# Single-residue changes in a minibinder against an Erysipelotrichaceae protein

The target was a carboxypeptidase regulatory-like domain-containing protein from Erysipelotrichaceae.

Target sequence: MVDIATGYLRIEAYNTDQQPVNDAQVNIYHTDMKAENMIYQTTTGADGRTEDIALDAPDISLSMMQSNERPYEQYHVEVIKETFDIEETRNVQVFPENGSTLHVELQPSMQDYQRRNIRILEDHKMWLAQVNFNA

Starting binder sequence: GKLELPYDEENMTDDFKELVEKMEDVVDDDDGSIGKLEEVAEEFEDDPDISPYALINALYLAVLYWKRKNQ

Backbone model:
């Protein structure tokens, strides 16, 4: 039996010159990216960061045994800012009792259209760059 | 005393116990690092007695305790 716990996710958005991107819209979805599955919406501040976002995750007890169950919950994140392509990251992992930072590099859009760039994170692999970067 | 991660040892395979002990050694080591924890996990990536999720579970708990020790 697995209880539900909380993990935290922060989004950091920056441009190709490594400068923070202010006031980018951040939408977070569970399951798929249909509008009814949007569970959180916020914006980046002047430092390119959102607040720490509380999200459901499996309880840490799964990591205290030899378990074949997924120890994280998955979320999908899109970051939207005028003059940039939309950056979508799927299967963002949220673990219990810790914070993760998703770093998003925004690509300048082409003059006449905005593309949607999709990055799908691999399941069955821990993305340590996301886990614990609120230091 | 040596650091022990808070595992329920019921139904652990011998290879998983070895994985946990190696993770504990790195967390307890003054020269330990997340990179060394990743190297331990890599030793067991193709182990038939340790599923990919079990490996991630072990790595995450070790990383969490390493961070708490080193913050």
């Amino acid at each position: 039996m697995v209880d539900i716990a909380t993990g935290y996710l922060r989004i950091e958005a920056y441009n190709t010159d490594q400068q923070p991107v202010n006031d980018a819209q951040v939408n977070i979805y569970h399951t798929d990216m249909k509008a009814e599955n949007m569970i959180y919406q916020t914006t980046t501040g002047a430092d390119g960061r959102t607040e720490d976002i509380a999200l459901d995750a499996p309880d840490i007890s799964l990591s205290m045994m030899q378990s074949n169950e997924r120890p994280y919950e998955q979320y999908h994140v899109e970051v939207i800012k005028e003059t940039f392509d939309i950056e979508e990251t799927r299967n963002v992992q949220v673990f219990p009792e810790n914070g993760s930072t998703l770093h998003v590099e925004l690509q300048p859009s082409m003059q006449d259209y905005q593309r949607r760039n999709i990055r799908i994170l691999e399941d069955h692999k821990m993305w340590l760059a996301q886990v614990n970067f609120n230091a | 005393g040596k650091l022990e991660l808070p595992y329920d040892e019921e139904n652990m395979t011998d290879d998983f116990k070895e994985l946990v002990e190696k993770m504990e050694d790195v967390v307890d080591d003054d020269d330990g690092s997340i990179g060394k924890l990743e190297e331990v996990a890599e030793e067991f990536e193709d182990d038939p007695d340790i599923s990919p999720y079990a490996l991630i579970n072990a790595l995450y708990l070790a990383v969490l305790y390493w961070k708490r020790k080193n913050q």

None of these binders was made or assayed, and all structures and binding outcomes were computed.

## Y60M

Y60M, in binder helix 3, weakened predicted binding relative to the starting design, which remained the reference. The tyrosine had lain against target I60, F95, P96, M126 and V131 and hydrogen-bonded to the P96 backbone. Methionine kept only the packing with F95 and P96, suggesting that a flexible chain was a poor substitute for the ring and hydroxyl.

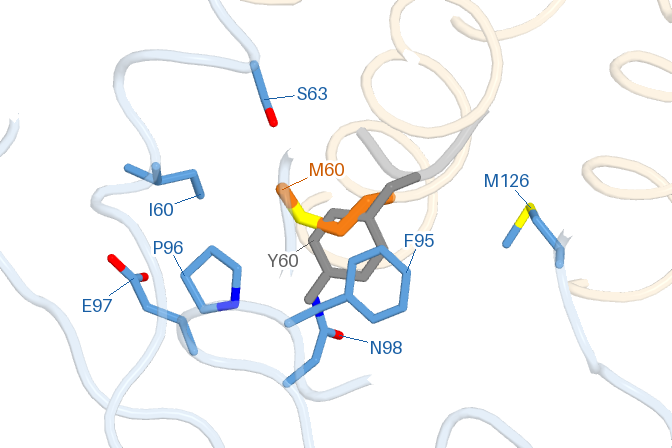
Y60M near target I60, F95 and P96, with the old side chain gray, the new one orange and target residues blue. Dashes in these pictures mark polar contacts in a single prediction; only those that persist from model to model count as bonds in the text.

## L61S

Predicted binding was weaker with L61S in helix 3, and the change was dropped. Leucine had touched target I60, S63 and M64, whereas serine reached only S63. Its new hydrogen bond to that residue's backbone apparently did not make up for the lost hydrophobic packing.

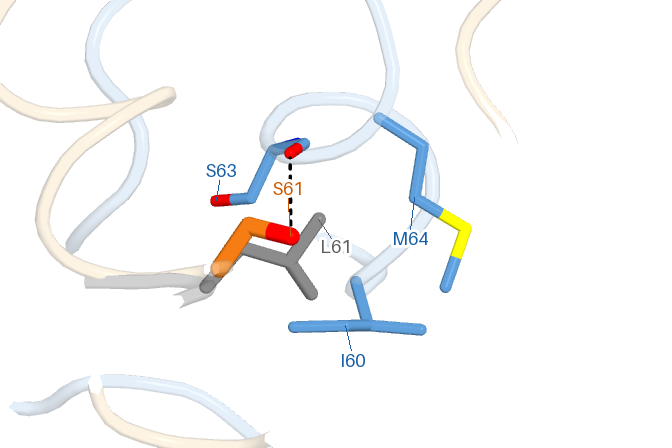
L61S beside target I60, S63 and M64.

## F16L

The helix 1 mutant F16L had far weaker predicted binding and was discarded. Phenylalanine had rested against target Q66, but the mutant could not be placed reliably on the target. The flat ring may have supported that contact or the binder's own fold in a way leucine could not.

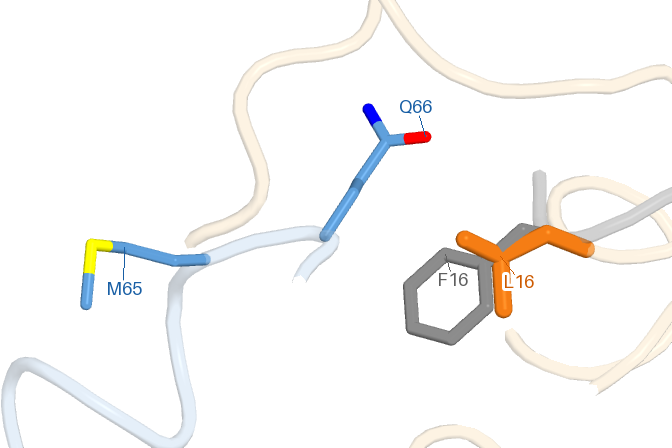
F16L with target M65 and Q66.

## E38K

E38K, in helix 2, left predicted binding about the same and was not adopted. Both side chains lay against target L128, and the tolerance of a reversed charge suggested that electrostatics mattered little here.

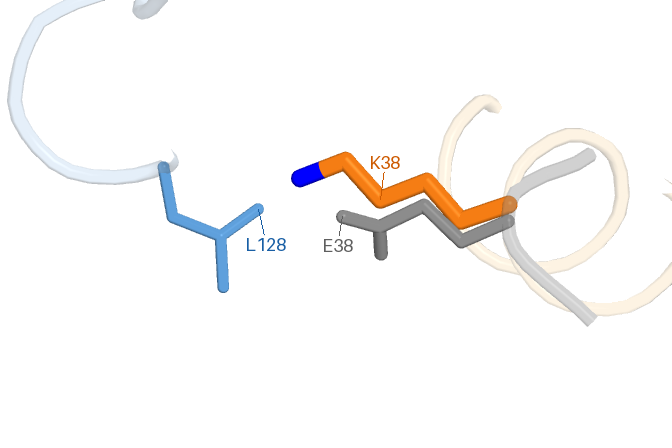
E38K next to target L128.

## P52E

With P52E, near the start of helix 3, predicted binding was stronger, and this mutant became the reference. Glutamate touched target H124, as proline had. Elsewhere, binder K67 gained a hydrogen bond to the backbone of target N134, while binder E38, I56 and Y60 lost packing with target L128, K125 and M126, respectively. A negative charge may have suited the neighborhood of target H124 and K125, although no salt bridge appeared.

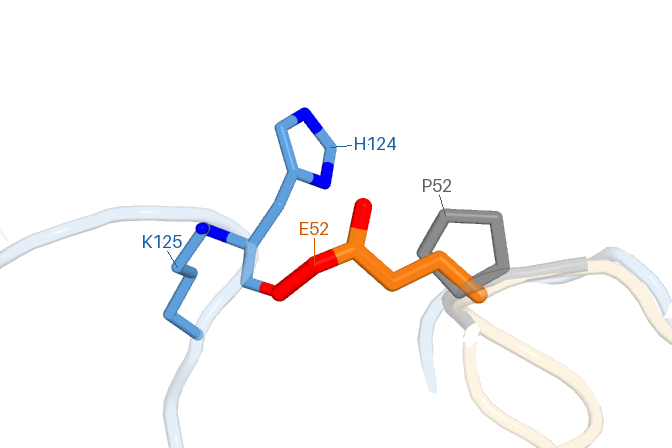
P52E near target H124 and K125.

## E52I

Changing the same position again, with E52I, weakened predicted binding, so glutamate stayed. Isoleucine still met target H124; binder Y60 regained target M126, but binder Y53 lost target Y72. That glutamate outperformed both proline and isoleucine was consistent with a preference for a polar or acidic side chain.

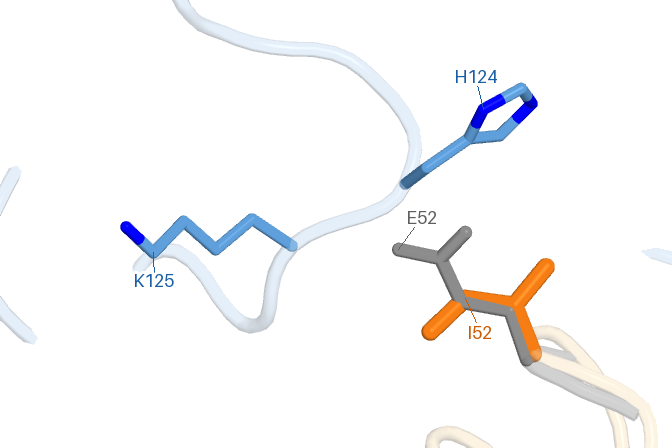
E52I alongside target H124 and K125.

## V63I

The helix 3 change V63I made little difference to predicted binding and was not kept. Valine had only grazed target L128, while the larger isoleucine reached target F133. Any benefit may have been offset by the loss of binder N57's hydrogen bond to the backbone of target S63.

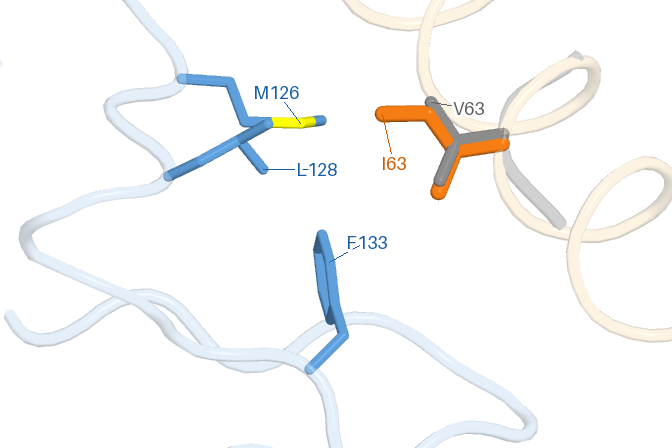
V63I with target M126, L128 and F133.

## Y60Q

Predicted binding became far weaker with Y60Q, and the reference stood. Tyrosine had contacted target I60, F95, P96 and F133 and hydrogen-bonded to the P96 backbone. Glutamine retained only F95 and formed a hydrogen bond with target S63. Despite new contacts from binder L64 and K67, a small polar amide seemed ill suited to this largely hydrophobic patch.

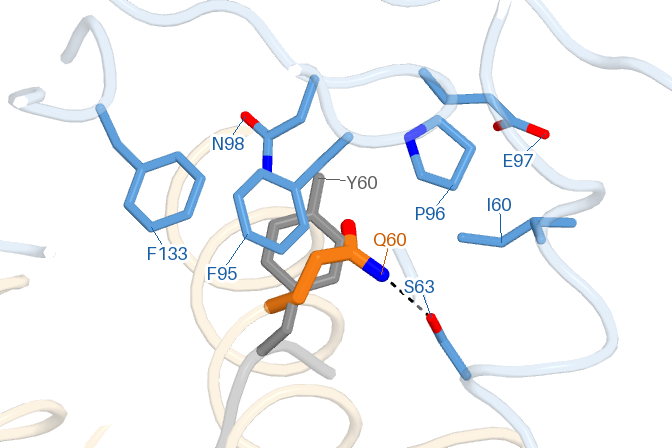
Y60Q among target I60, S63, F95, P96 and F133.

## P6E

P6E, in the binder's N-terminal loop, gave weaker predicted binding and was set aside. Either residue touched target M64, but the backbone-to-backbone hydrogen bond between binder D8 and that methionine disappeared, while binder Y7 gained one to the backbone of target S63. Proline's rigidity may have held the loop in a more favorable register.

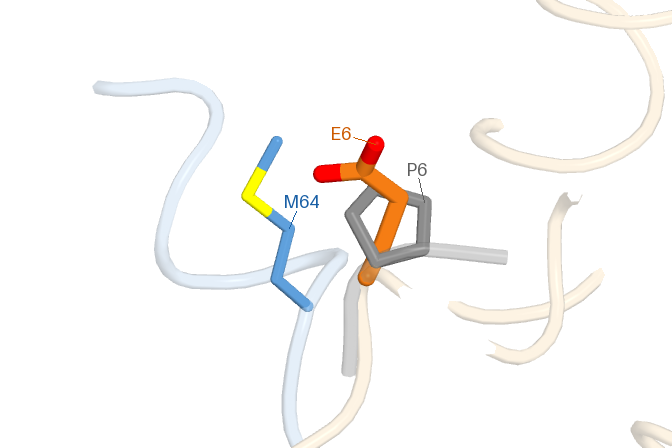
P6E beside target M64.

## Y60H

The Y60H mutant was predicted to bind far more weakly and was not retained. Histidine preserved the packing with target F95 and P96 and the bond to the P96 backbone, and added contacts with target S63 and N98. However, it lost target I60 and F133, and binder N57 lost hydrogen bonds to target S63 and the E69 backbone. Bonding to P96 thus appeared insufficient without the larger ring.

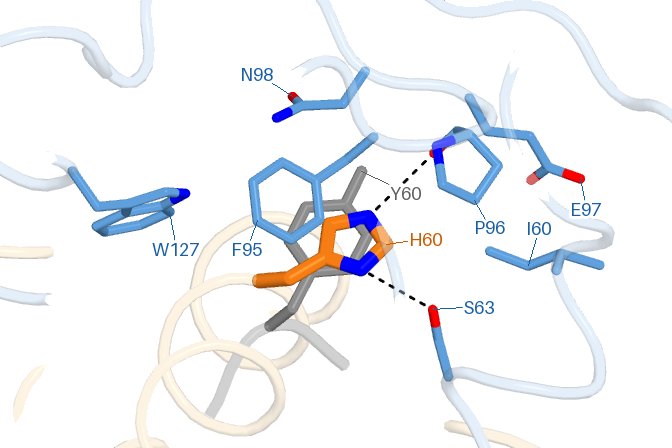
Y60H among target I60, S63, F95, P96 and N98.

## T13L

T13L, in the loop before helix 1, made predicted binding far weaker, so threonine was kept. It had hydrogen-bonded to target Q66 through both backbone and side chain. The mutant yielded no trustworthy bound arrangement, possibly because leucine removed the hydroxyl and added nonpolar bulk beside the glutamine's amide.

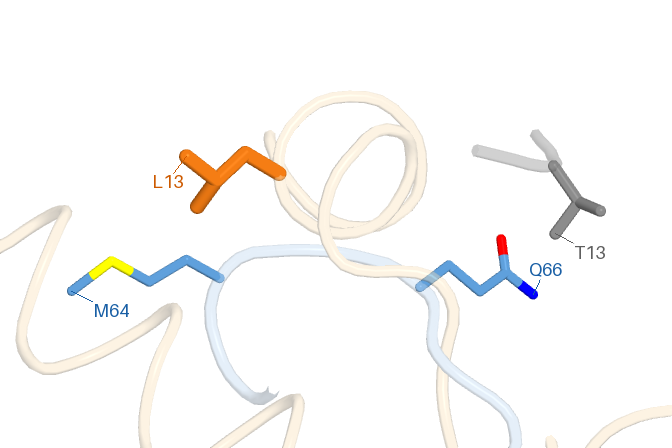
T13L overlaid on the reference pose, with target M64 and Q66.

## E38D

Far weaker predicted binding followed the E38D change, which was discarded. Glutamate had only brushed target L128 and A129 in the reference, yet the aspartate mutant could not be positioned with confidence. These marginal contacts did not explain the result, particularly as lysine had been tolerated. Aspartate's lower helix propensity was one possible cause.

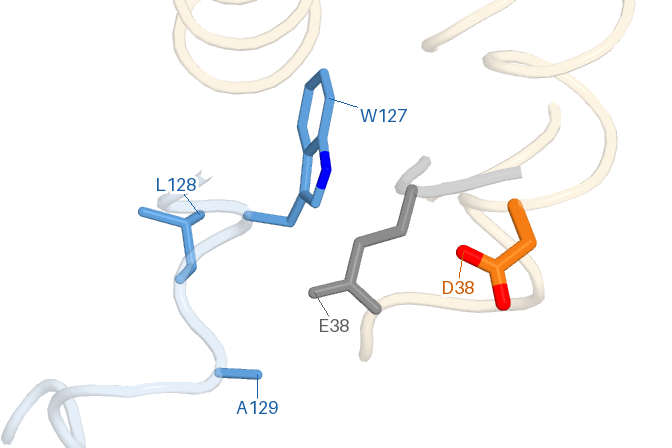
E38D overlaid on the reference pose, with target W127, L128 and A129.

## L59F

L59F, in helix 3, weakened predicted binding and was not carried forward. Leucine had nestled against target W127 and L128, whereas phenylalanine found no consistent partner. Binder E52 also lost target H124, and binder N57 its bond to the backbone of target S63, suggesting that the bulkier ring disturbed the seating of the helix.

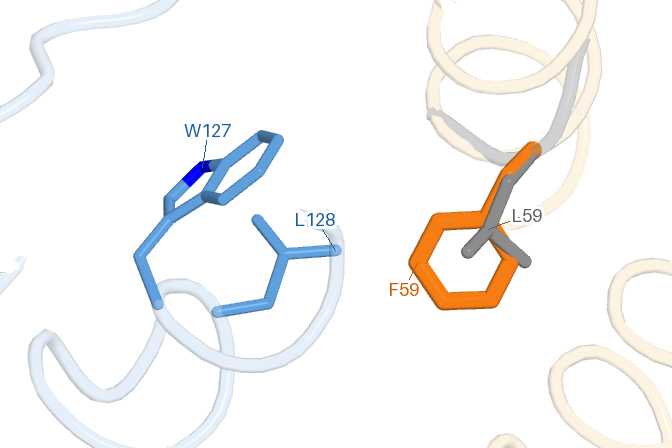
L59F near target W127 and L128.

## F16Y

Predicted binding was stronger with F16Y, which joined P52E in the new reference. Phenylalanine had touched target M65 and Q66; tyrosine touched only Q66, and binder Y7 also lost M65. The contacts therefore did not account for the gain. Taken with F16L, the result suggested that an aromatic ring was preferred here and a polar tip was welcome.

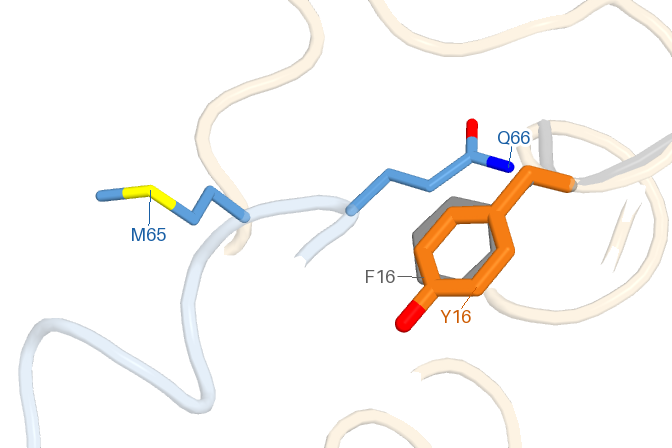
F16Y beside target M65 and Q66.

## A54G

The helix 3 mutant A54G roughly matched the reference in predicted binding, and alanine was retained. The hydrogen bond to target S67 ran between backbones and survived removal of the methyl group, which probably explained the tolerance. Binder M12 also gained a contact with target M65.

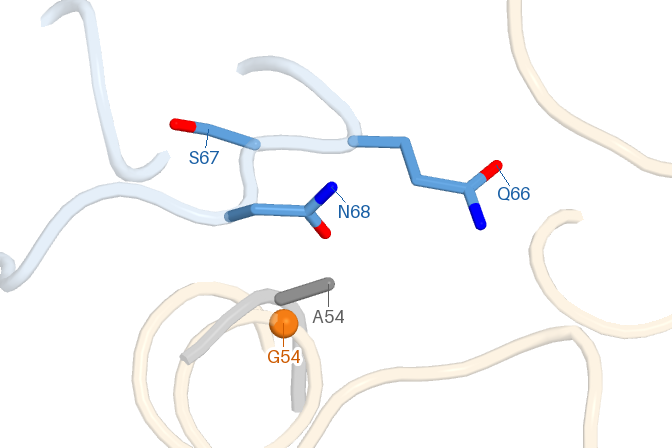
A54G with target Q66, S67 and N68.

## I56L

Predicted binding was essentially unchanged by I56L in helix 3, so the reference stood. Both isomers touched target P71 and W127, but leucine exchanged target F95 and H124 for Y72. This ring-rich surface seemed to accept either aliphatic shape.

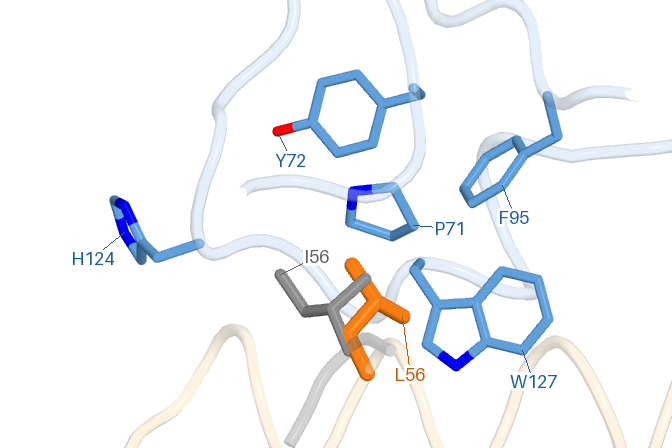
I56L among target P71, Y72, F95, H124 and W127.

## Y53E

Y53E, also in helix 3, had little effect on predicted binding and was not adopted. Tyrosine had stretched along target N68 through Y72. Glutamate kept N68, E69 and R70 but lost P71 and Y72, suggesting that the ring was dispensable. Elsewhere, binder E45 gained a contact with target K125, and binder E52 lost target H124.

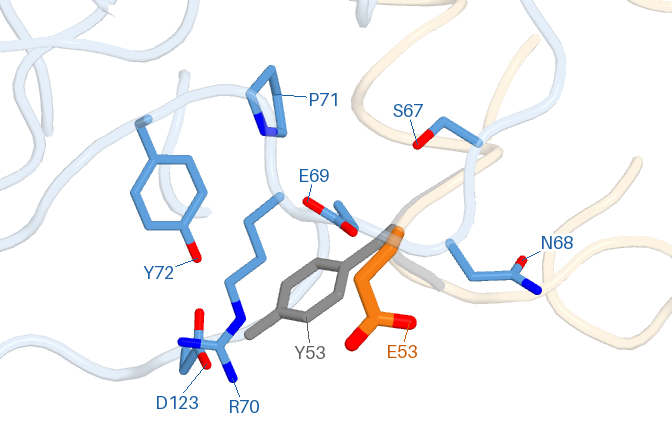
Y53E along target N68, E69, R70, P71 and Y72.

## Y60R

With Y60R, predicted binding was far weaker, and tyrosine remained. Arginine touched only target F95, giving up target I60, P96 and the hydrogen bond to the P96 backbone. A flexible, charged side chain was probably a poor match for this nonpolar surface.

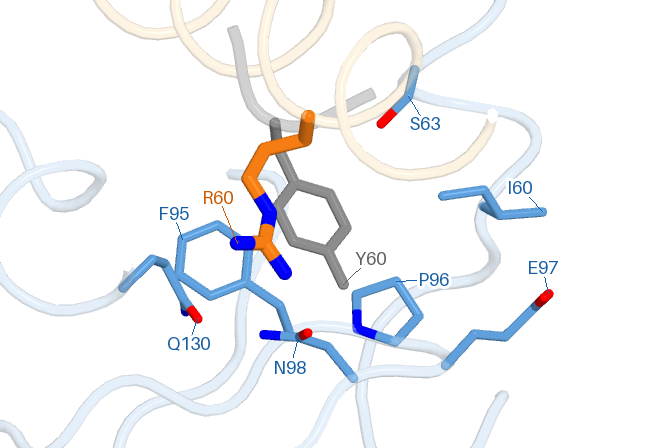
Y60R near target I60, F95 and P96.

## The design carrying P52E and F16Y

The best design overall combined P52E and F16Y. Its predicted binding was far stronger than that of the starting design, and its interface was modelled with confidence.

Final binder sequence: GKLELPYDEENMTDDYKELVEKMEDVVDDDDGSIGKLEEVAEEFEDDPDISEYALINALYLAVLYWKRKNQ

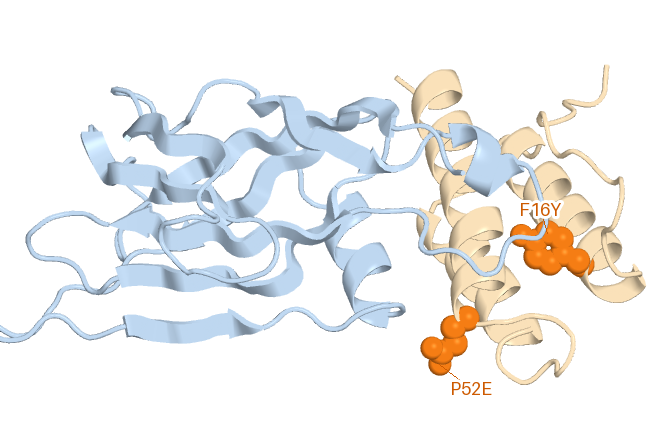
The final complex, with the target pale blue, the binder pale orange and the changed side chains, Y16 and E52, as orange spheres.

The predictions favored a helix 3 with a closely fitted hydrophobic face: tyrosine at binder position 60 against target I60, F95 and P96, leucine at 61 against target I60 and M64, and leucine at 59 against target W127 and L128. Glutamate was preferred at 52, beside target H124. Binder N57 hydrogen-bonded to target S63, S67 and E69, while binder K67 and R68 paired with target N98 and E97, respectively, although these three binder positions were never varied. Along target M64 to Q66, the predictions favored proline at binder position 6, threonine at 13 and an aromatic residue, preferably tyrosine, at 16.

Binder positions 53, 54, 56 and 63 tolerated the single alternative tried at each. The predictions argued against replacing Y60, especially with polar or charged residues, and against serine at 61, phenylalanine at 59, isoleucine at 52, aspartate at 38, leucine at 13 or 16, and glutamate at 6.